A binder to this site on the EthD domain-containing protein had to complement a helix, a strand and neighbouring loops, a surface that mixed nonpolar side chains and glycines with charged groups. All structures and binding outcomes described here came from computational prediction, and none was measured experimentally.

Target sequence: MIRVTVSYPPHEGYRFDHSYYQGAHARLIRERLGAHGLLKLEIDQTLHERGDTLPASVAAAHLFFDDLDTFKAAMGAEGKALGADCPHYTDIAPVVLVSQVVG

Starting antibody Fv: VH: EVQLVQSGAEVKKPGSSVKVSCKASGGDLFGDYISWVRQAPGQGLEWMGGIMVFFGIINYAQKFQGRVTITADESTSTAYMELSSLRSEDTAVYYCARKNTLFPSGGDDSVSWGQGTLVTVSS VL: NFMLTQPHSVSESPGKTVTISCTRSSGNIGSSPVYWYQQRPGSAPTTVIYRNSNRASGVPDRFSGSIDSSSNSASLTISGLKTEDEADYYCQSYDKPLNTWVFGGGTKLTVL

Structure prediction before any mutation:
Amino acid sequence: MIRVTVSYPPHEGYRFDHSYYQGAHARLIRERLGAHGLLKLEIDQTLHERGDTLPASVAAAHLFFDDLDTFKAAMGAEGKALGADCPHYTDIAPVVLVSQVVG
Amino acid sequence: EVQLVQSGAEVKKPGSSVKVSCKASGGDLFGDYISWVRQAPGQGLEWMGGIMVFFGIINYAQKFQGRVTITADESTSTAYMELSSLRSEDTAVYYCARKNTLFPSGGDDSVSWGQGTLVTVSS
Amino acid sequence: NFMLTQPHSVSESPGKTVTISCTRSSGNIGSSPVYWYQQRPGSAPTTVIYRNSNRASGVPDRFSGSIDSSSNSASLTISGLKTEDEADYYCQSYDKPLNTWVFGGGTKLTVL
Repeated sequence: MIRVTVSYPPHEGYRFDHSYYQGAHARLIRERLGAHGLLKLEIDQTLHERGDTLPASVAAAHLFFDDLDTFKAAMGAEGKALGADCPHYTDIAPVVLVSQVVG
Repeated sequence: EVQLVQSGAEVKKPGSSVKVSCKASGGDLFGDYISWVRQAPGQGLEWMGGIMVFFGIINYAQKFQGRVTITADESTSTAYMELSSLRSEDTAVYYCARKNTLFPSGGDDSVSWGQGTLVTVSS
Repeated sequence: NFMLTQPHSVSESPGKTVTISCTRSSGNIGSSPVYWYQQRPGSAPTTVIYRNSNRASGVPDRFSGSIDSSSNSASLTISGLKTEDEADYYCQSYDKPLNTWVFGGGTKLTVL
């Protein structure tokens, strides 16, 4: 089982719509990837500390798949539709990390 | 090790278009950000645009907006850059450059470059 | 958006140390990572430094990168200069609000 983490490292003056991300975008992920082997979706909103520095990421999505080949096939089919939705909630370029779940 | 192999040199007339390919060898483009950078004779490096392949997210330099089209075909592990309405000032070596965003090699995210494609625009 | 300014050329003798500067015109140099590329005549660029100060695989430890917030600049330092280091050097960073790459104008290093 693998975990795909999509995170959003901010810049000064960034835009991120948490309500859209957690609502419409999360529904789009489930609708598009549900038929392509998505096992689970978790959505994070980063807890901000008081301070003068930006957090490492403002939000994240964790996508779970059986293996890397399943994830590659899912993104080959639906990745562009998910990417096209990004301007509706953010101007932040996403960062993606793929991990083997081992514990 | 993934190598980027670009299509061969081209000679084009003003007003035509050119499409340059950039193929990953020894791997694929999955998880890559592919940039296109050109260099006119005796000049510096100029960023044209790039694509985050598996999301299809594309950004263009404002100078090239409307004339450049960047695409990727994951099934062939090939990225493309098409530049339209060619002028003599578009004579340059065109490079693709790769940064893997999912599986950083050796823990670094250094950029890998294709060998370059000379495009000559002349009458 | 911002510009990255490099000296047009620098020269130094073999065995000596040279520093190539890369000054950011607006915003903070530390807000986006800086990369350095080497380009020999007739060749594609190759990465020397990634994320301000990390050497790319295979790059000798006599190459080092740094940033300085007080001068709003990045620097590439080459110690023990060798004739094979003669090349063009480019700094590059990101304009995150625009999602664009920004290159410096390049510096021709001559090894006398």

Numbering ran sequentially along each chain, without an antibody scheme. Binder residues are marked heavy or light, and all others belong to the target. Each variant was built on and compared with the template, the best design up to that point, which stayed unchanged unless a variant ranked higher.

Heavy I57N, in CDR-H2, was predicted to be damaging. Isoleucine had lain against target Gly83 and Pro94, whereas asparagine kept only Gly83. A polar amide was probably a poor match for this nonpolar patch between helix and loop.

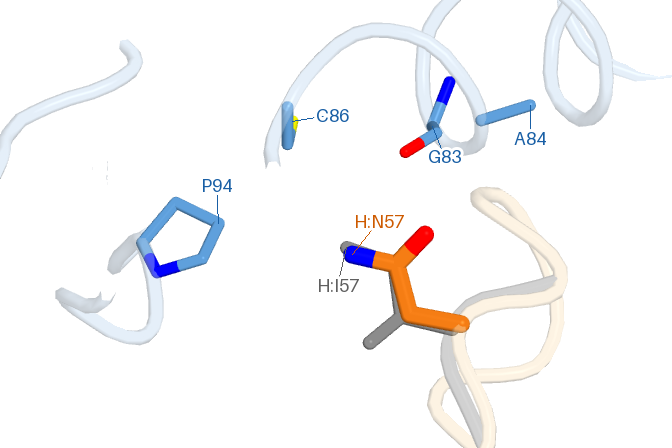
Heavy I57N, with the old side chain in gray, the new one in orange, and target Gly83, Ala84, Cys86 and Pro94 in blue. Here and below, any dashes link polar atoms that lie close in one sampled model; a bond that most other predictions lack is treated as absent in the text.

Computed binding went down with heavy F54T in CDR-H2 plus heavy T101R and L102I in CDR-H3. The new threonine retained Met75 but lost Val96, the isoleucine lost Val98, and the arginine only grazed the strand. Heavy Phe55 and Ile57 also shed contacts, suggesting a general loss of nonpolar coverage.

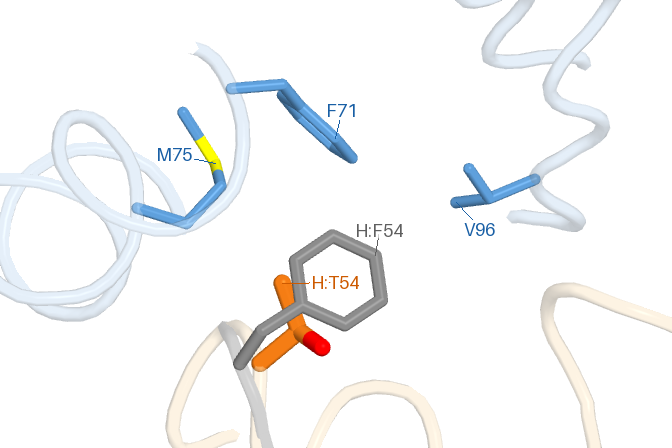
Heavy F54T beside target Phe71, Met75 and Val96.

Heavy F54T with heavy I57A ranked far lower. Threonine again missed Val96, and alanine made no lasting contact. Heavy Phe55 gained Gly79 but left Val6 and Pro94, while heavy Leu102 left Val98. Shrinking both CDR-H2 side chains may have left too little bulk to fill the site.

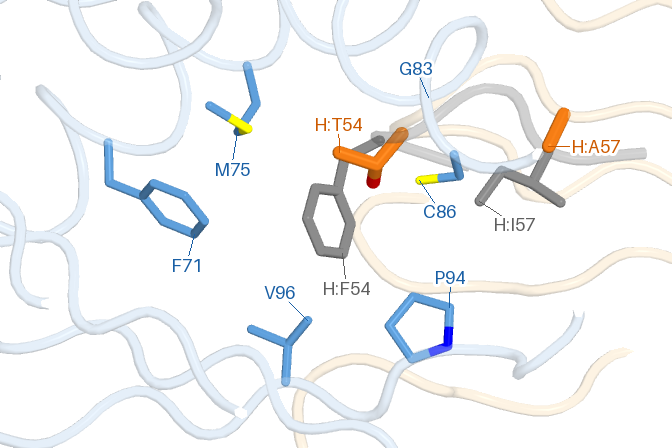
Heavy F54T and I57A with target Met75, Gly83, Pro94 and Val96.

Heavy D28M in CDR-H1, combined with light N99L in CDR-L3, was expected to hurt severely. The aspartate had formed a salt bridge with Lys72, and the asparagine had brushed Asp91 and Ala93. The variant could not be placed reliably on the target, and the effects of losing the two polar groups could not be separated.

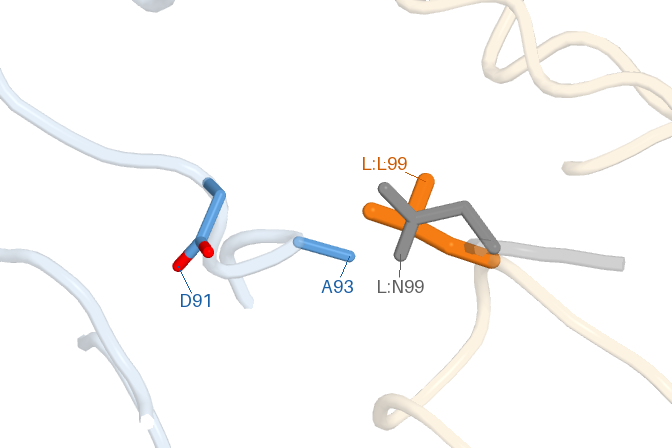
Light N99L with target Asp91 and Ala93.

Heavy F30Y and F55P together sent computed binding sharply down. In the template, heavy Phe30 of CDR-H1 covered Phe71, Lys72 and Met75, while heavy Phe55 reached Val6, Met75, Gly83 and Pro94. The new binding geometry was uncertain. Proline removed a broad ring and restricted the backbone, either of which could have contributed.

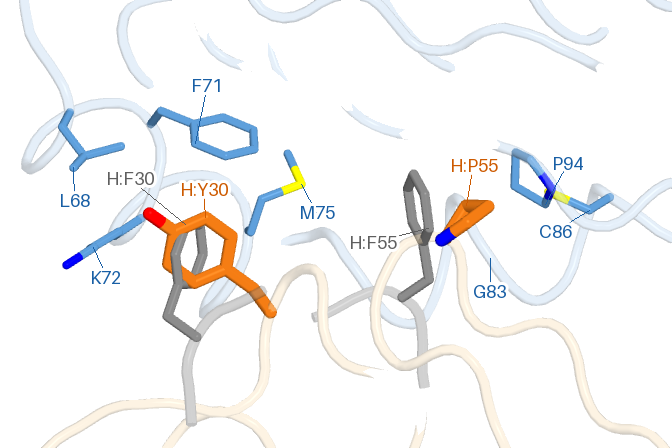
Heavy F55P and F30Y with target Phe71, Lys72, Met75, Gly83 and Pro94.

Light P97L, in CDR-L3, was predicted to be tolerated, ranking about level with the template, and was not kept. Leucine rested on His11 as proline had, so the larger side chain apparently found nothing further to engage.

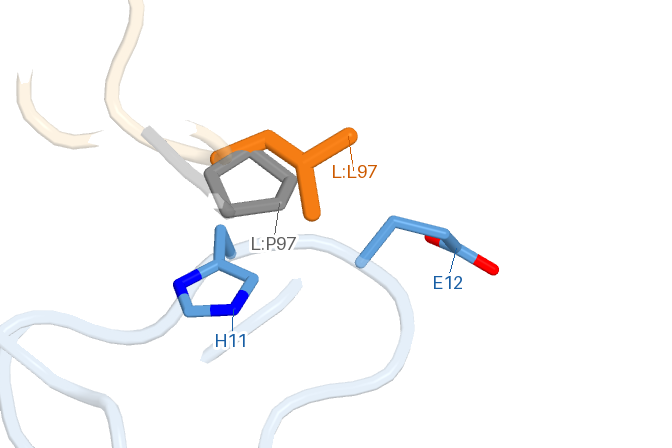
Light P97L near target His11 and Glu12.

The variant carrying heavy F30W and light P97Y ranked lower. Tryptophan reached Leu68 but gave up Met75, and heavy Leu102 lost Val98. Tyrosine preserved the His11 contact, which made the altered heavy-chain packing the likelier cause, although neither mutation was tested alone.

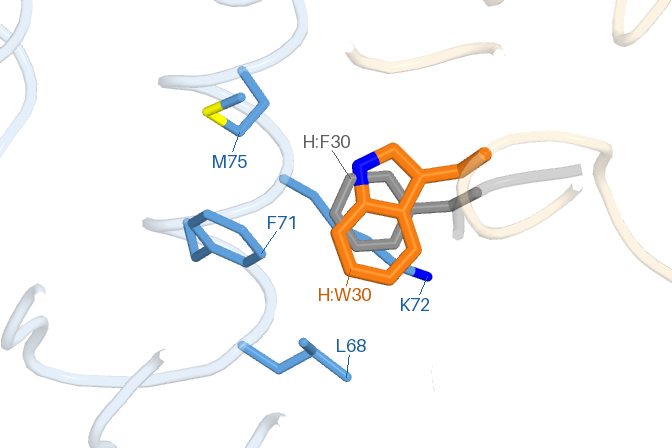
Heavy F30W with target Leu68, Phe71, Lys72 and Met75.

Heavy F55W with light P97D was predicted to be highly damaging. Tryptophan held Val6 and Met75 but exchanged Gly83 and Pro94 for Val96, while aspartate stayed against His11. The bulkier ring may have fitted poorly, though a penalty from the new negative charge could not be excluded.

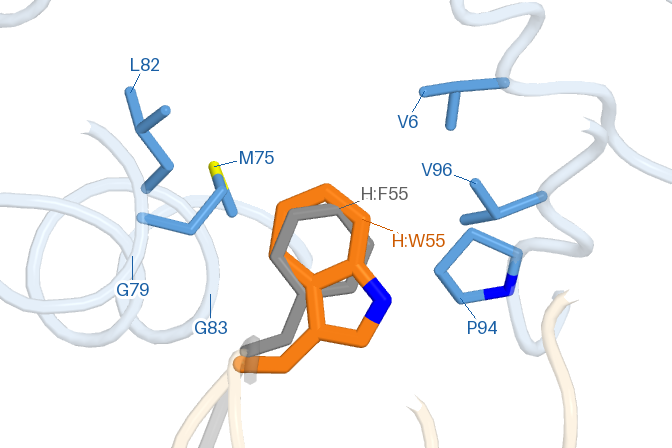
Heavy F55W among target Val6, Met75, Gly83, Pro94 and Val96.

Heavy I57Y alone lowered computed binding. Tyrosine lay on Ala93 and Pro94, away from Gly83. Heavy Phe55 moved from Val6 and Met75 to Leu82 and Cys86, and heavy Phe54 picked up Phe71. The added ring seemed to rearrange its neighbours at a cost that the new contacts did not repay.

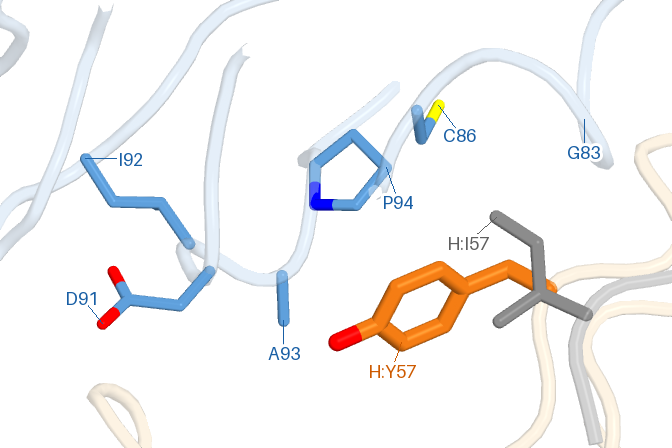
Heavy I57Y with target Gly83, Cys86, Ala93 and Pro94.

The consecutive mutations heavy F54W, F55E and G56P ranked far below the template. They replaced both CDR-H2 phenylalanines and a glycine that had skimmed Lys80, and no dependable complex emerged. A charge facing nonpolar surface, extra bulk and a stiffened loop were all plausible liabilities.

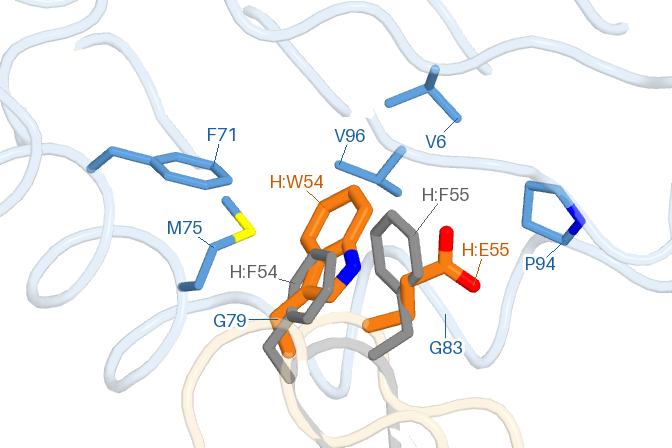
Heavy F55E and F54W with target Phe71, Met75, Pro94 and Val96.

Heavy F30H, F54I and F55L were jointly expected to hurt. Histidine made only glancing contact with Lys72 and Gly76, isoleucine traded Val96 for Phe71, and leucine retained just Gly83. Thinner packing at heavy positions 30 and 55 offered a likely explanation.

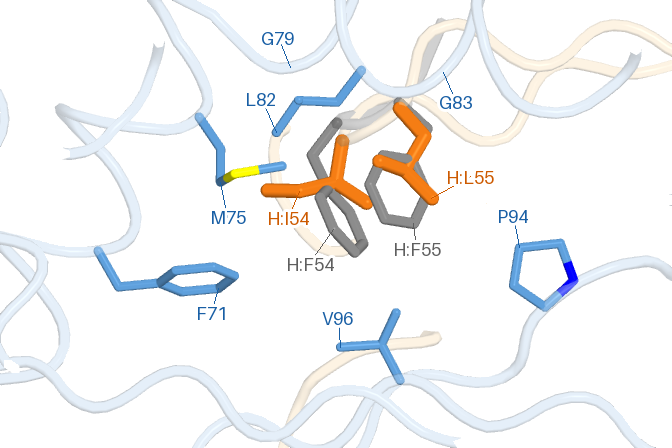
Heavy F55L and F54I beside target Phe71, Met75, Gly83 and Val96.

Computed binding was essentially unchanged by heavy F55Y with heavy F103I, and the template stood. Tyrosine kept Met75, Gly83 and Pro94, with Leu82 replacing Val6, suggesting that a ring of similar size could do the same job. In CDR-H3, the phenylalanine had scarcely met Val98, and isoleucine had no stable partner.

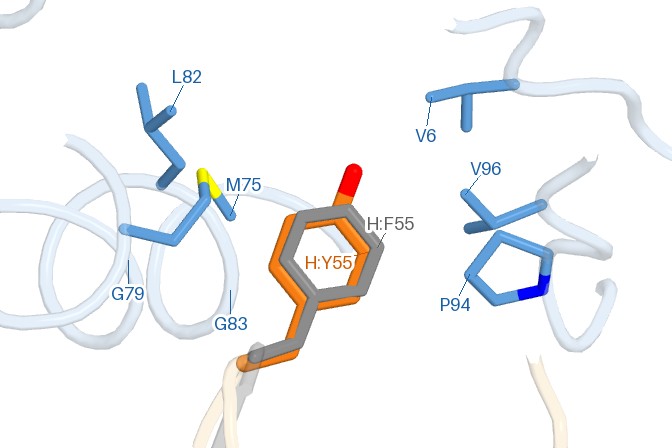
Heavy F55Y with target Met75, Leu82, Gly83 and Pro94.

Heavy I57M with light K96R and P97S was predicted to be advantageous. Methionine, nonpolar and flexible, kept Gly83 and Pro94 and added Cys86. Where lysine had hardly reached His11, arginine lay against Pro9 and His11 and made a backbone hydrogen bond with the latter. Serine maintained its position's His11 contact. Elsewhere, heavy Leu102 gained a hydrogen bond between its backbone and that of Val98, heavy Pro104 met Leu97, and heavy Phe55 lost Val6. The wider footprint probably helped, but no single mutation could be credited. All three entered the template.

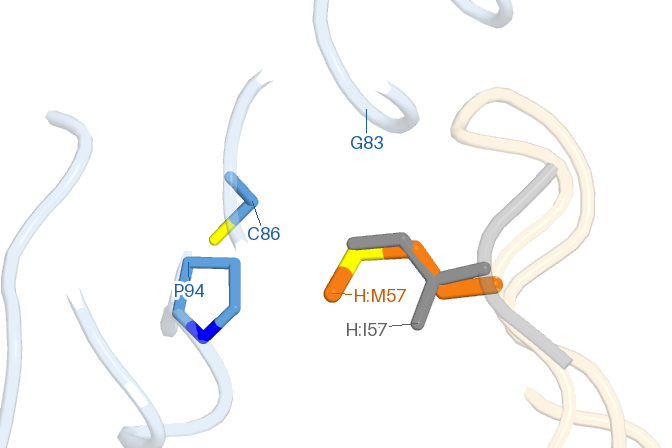
Heavy I57M with target Gly83, Cys86 and Pro94.

On this template, heavy F30L with heavy P104R ranked about the same and was not adopted. Leucine touched Lys72 and Gly76, giving up Phe71 and Met75, while arginine left Leu97 and only brushed Leu68. Contact with Val96 passed from heavy Phe54 to heavy Phe55. The backbone bond to Val98 disappeared, as did a salt bridge from heavy Glu74 to Lys80. The contacts did not explain why these losses were tolerated.

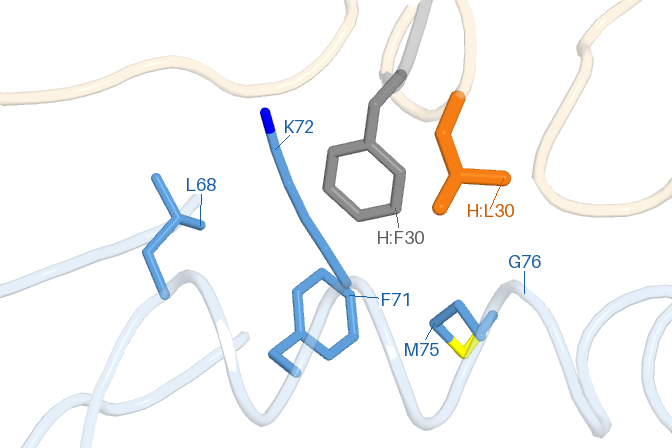
Heavy F30L beside target Phe71, Lys72, Met75 and Gly76.

With heavy F54T, F55E and M57T, computed binding fell steeply. The original side chains had formed a nonpolar cluster spanning Phe71, Met75, Gly83, Cys86, Pro94 and Val96. Their polar replacements gave no trustworthy placement, consistent with this cluster anchoring the antibody.

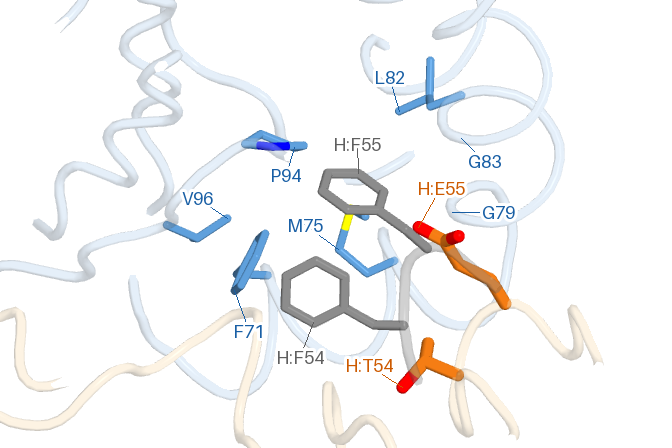
Heavy F55E and F54T with target Phe71, Met75, Gly83 and Pro94.

Light N99H ranked higher and was carried forward. Asparagine had only skirted Asp91 and Ala93, whereas histidine hydrogen-bonded to the Asp91 backbone and rested on Ala93. Its ring apparently supplied both reach and a polar partner for the loop, outweighing the loss of the hydrogen bond between light Arg96 and target His11.

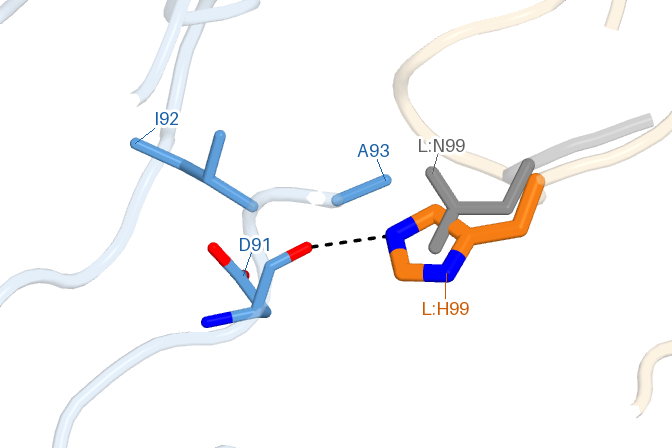
Light N99H with target Asp91, Ile92 and Ala93.

Heavy F55Q together with light S97H was predicted to be severely damaging. Phenylalanine had covered Met75, Gly83, Pro94 and Val96, and serine had touched His11, but the variant's contacts could not be assigned with confidence. Since light position 97 had accepted other residues, loss of the heavy-chain ring was the more probable cause.

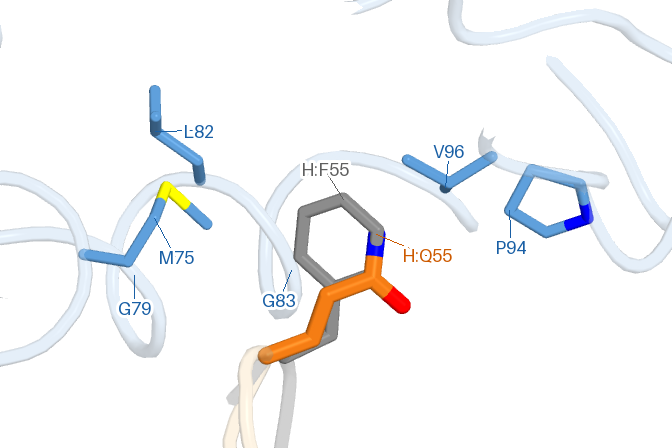
Heavy F55Q among target Met75, Gly83, Pro94 and Val96.

Heavy F30L with heavy F54M raised computed binding, and both were retained. Leucine kept Lys72 and Met75 while exchanging Phe71 for Gly76. Methionine held Phe71 and Met75 but released Val96. The slimmer nonpolar side chains may have fitted the helix better as a pair, although the contacts alone did not account for the gain.

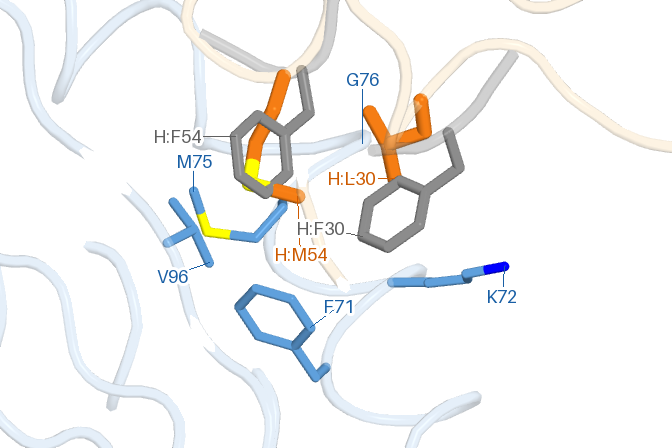
Heavy F54M and F30L with target Phe71, Lys72, Met75, Gly76 and Val96.

This variant was the best overall, ranking far above the starting antibody with a confidently predicted interface. It carried heavy F30L, F54M and I57M and light K96R, P97S and N99H.

Final sequence: VH: EVQLVQSGAEVKKPGSSVKVSCKASGGDLLGDYISWVRQAPGQGLEWMGGIMVMFGMINYAQKFQGRVTITADESTSTAYMELSSLRSEDTAVYYCARKNTLFPSGGDDSVSWGQGTLVTVSS VL: NFMLTQPHSVSESPGKTVTISCTRSSGNIGSSPVYWYQQRPGSAPTTVIYRNSNRASGVPDRFSGSIDSSSNSASLTISGLKTEDEADYYCQSYDRSLHTWVFGGGTKLTVL

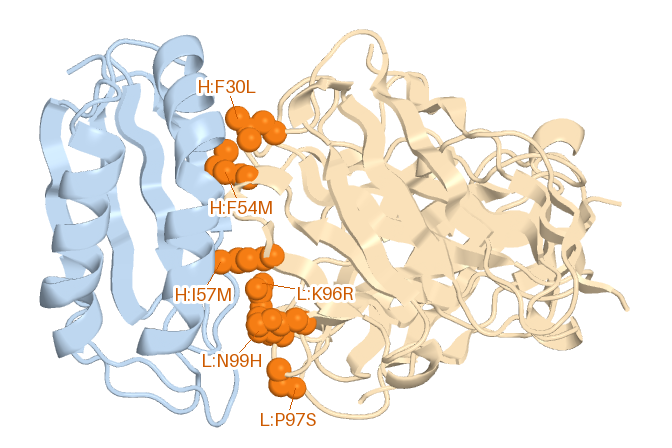
The whole final complex, with the target in pale blue, the binder in pale orange and side chains that differ from the start as orange spheres.

Taken together, the predictions favored a nonpolar CDR-H2 core. Heavy position 55 was best served by phenylalanine across Met75, Gly83 and Pro94, with tyrosine apparently tolerated. Methionines at heavy 54 and 57 and leucine at heavy 30 suited the surrounding surface, although each was adopted only alongside other mutations. Heavy Leu102 and Pro104 covered the strand from Val96 to Val98, and heavy Glu74, in the framework, paired with Lys80.

At the target's loops, the predictions favored histidine at light 99, reaching the Asp91 backbone, and a combination that placed light Arg96 against Pro9 and His11. Light 97 accepted proline, leucine or serine. They disfavored asparagine or tyrosine at heavy 57, as well as the combinations that put threonine at heavy 54, tryptophan at heavy 30, 54 or 55, or glutamate, glutamine, leucine or proline at heavy 55.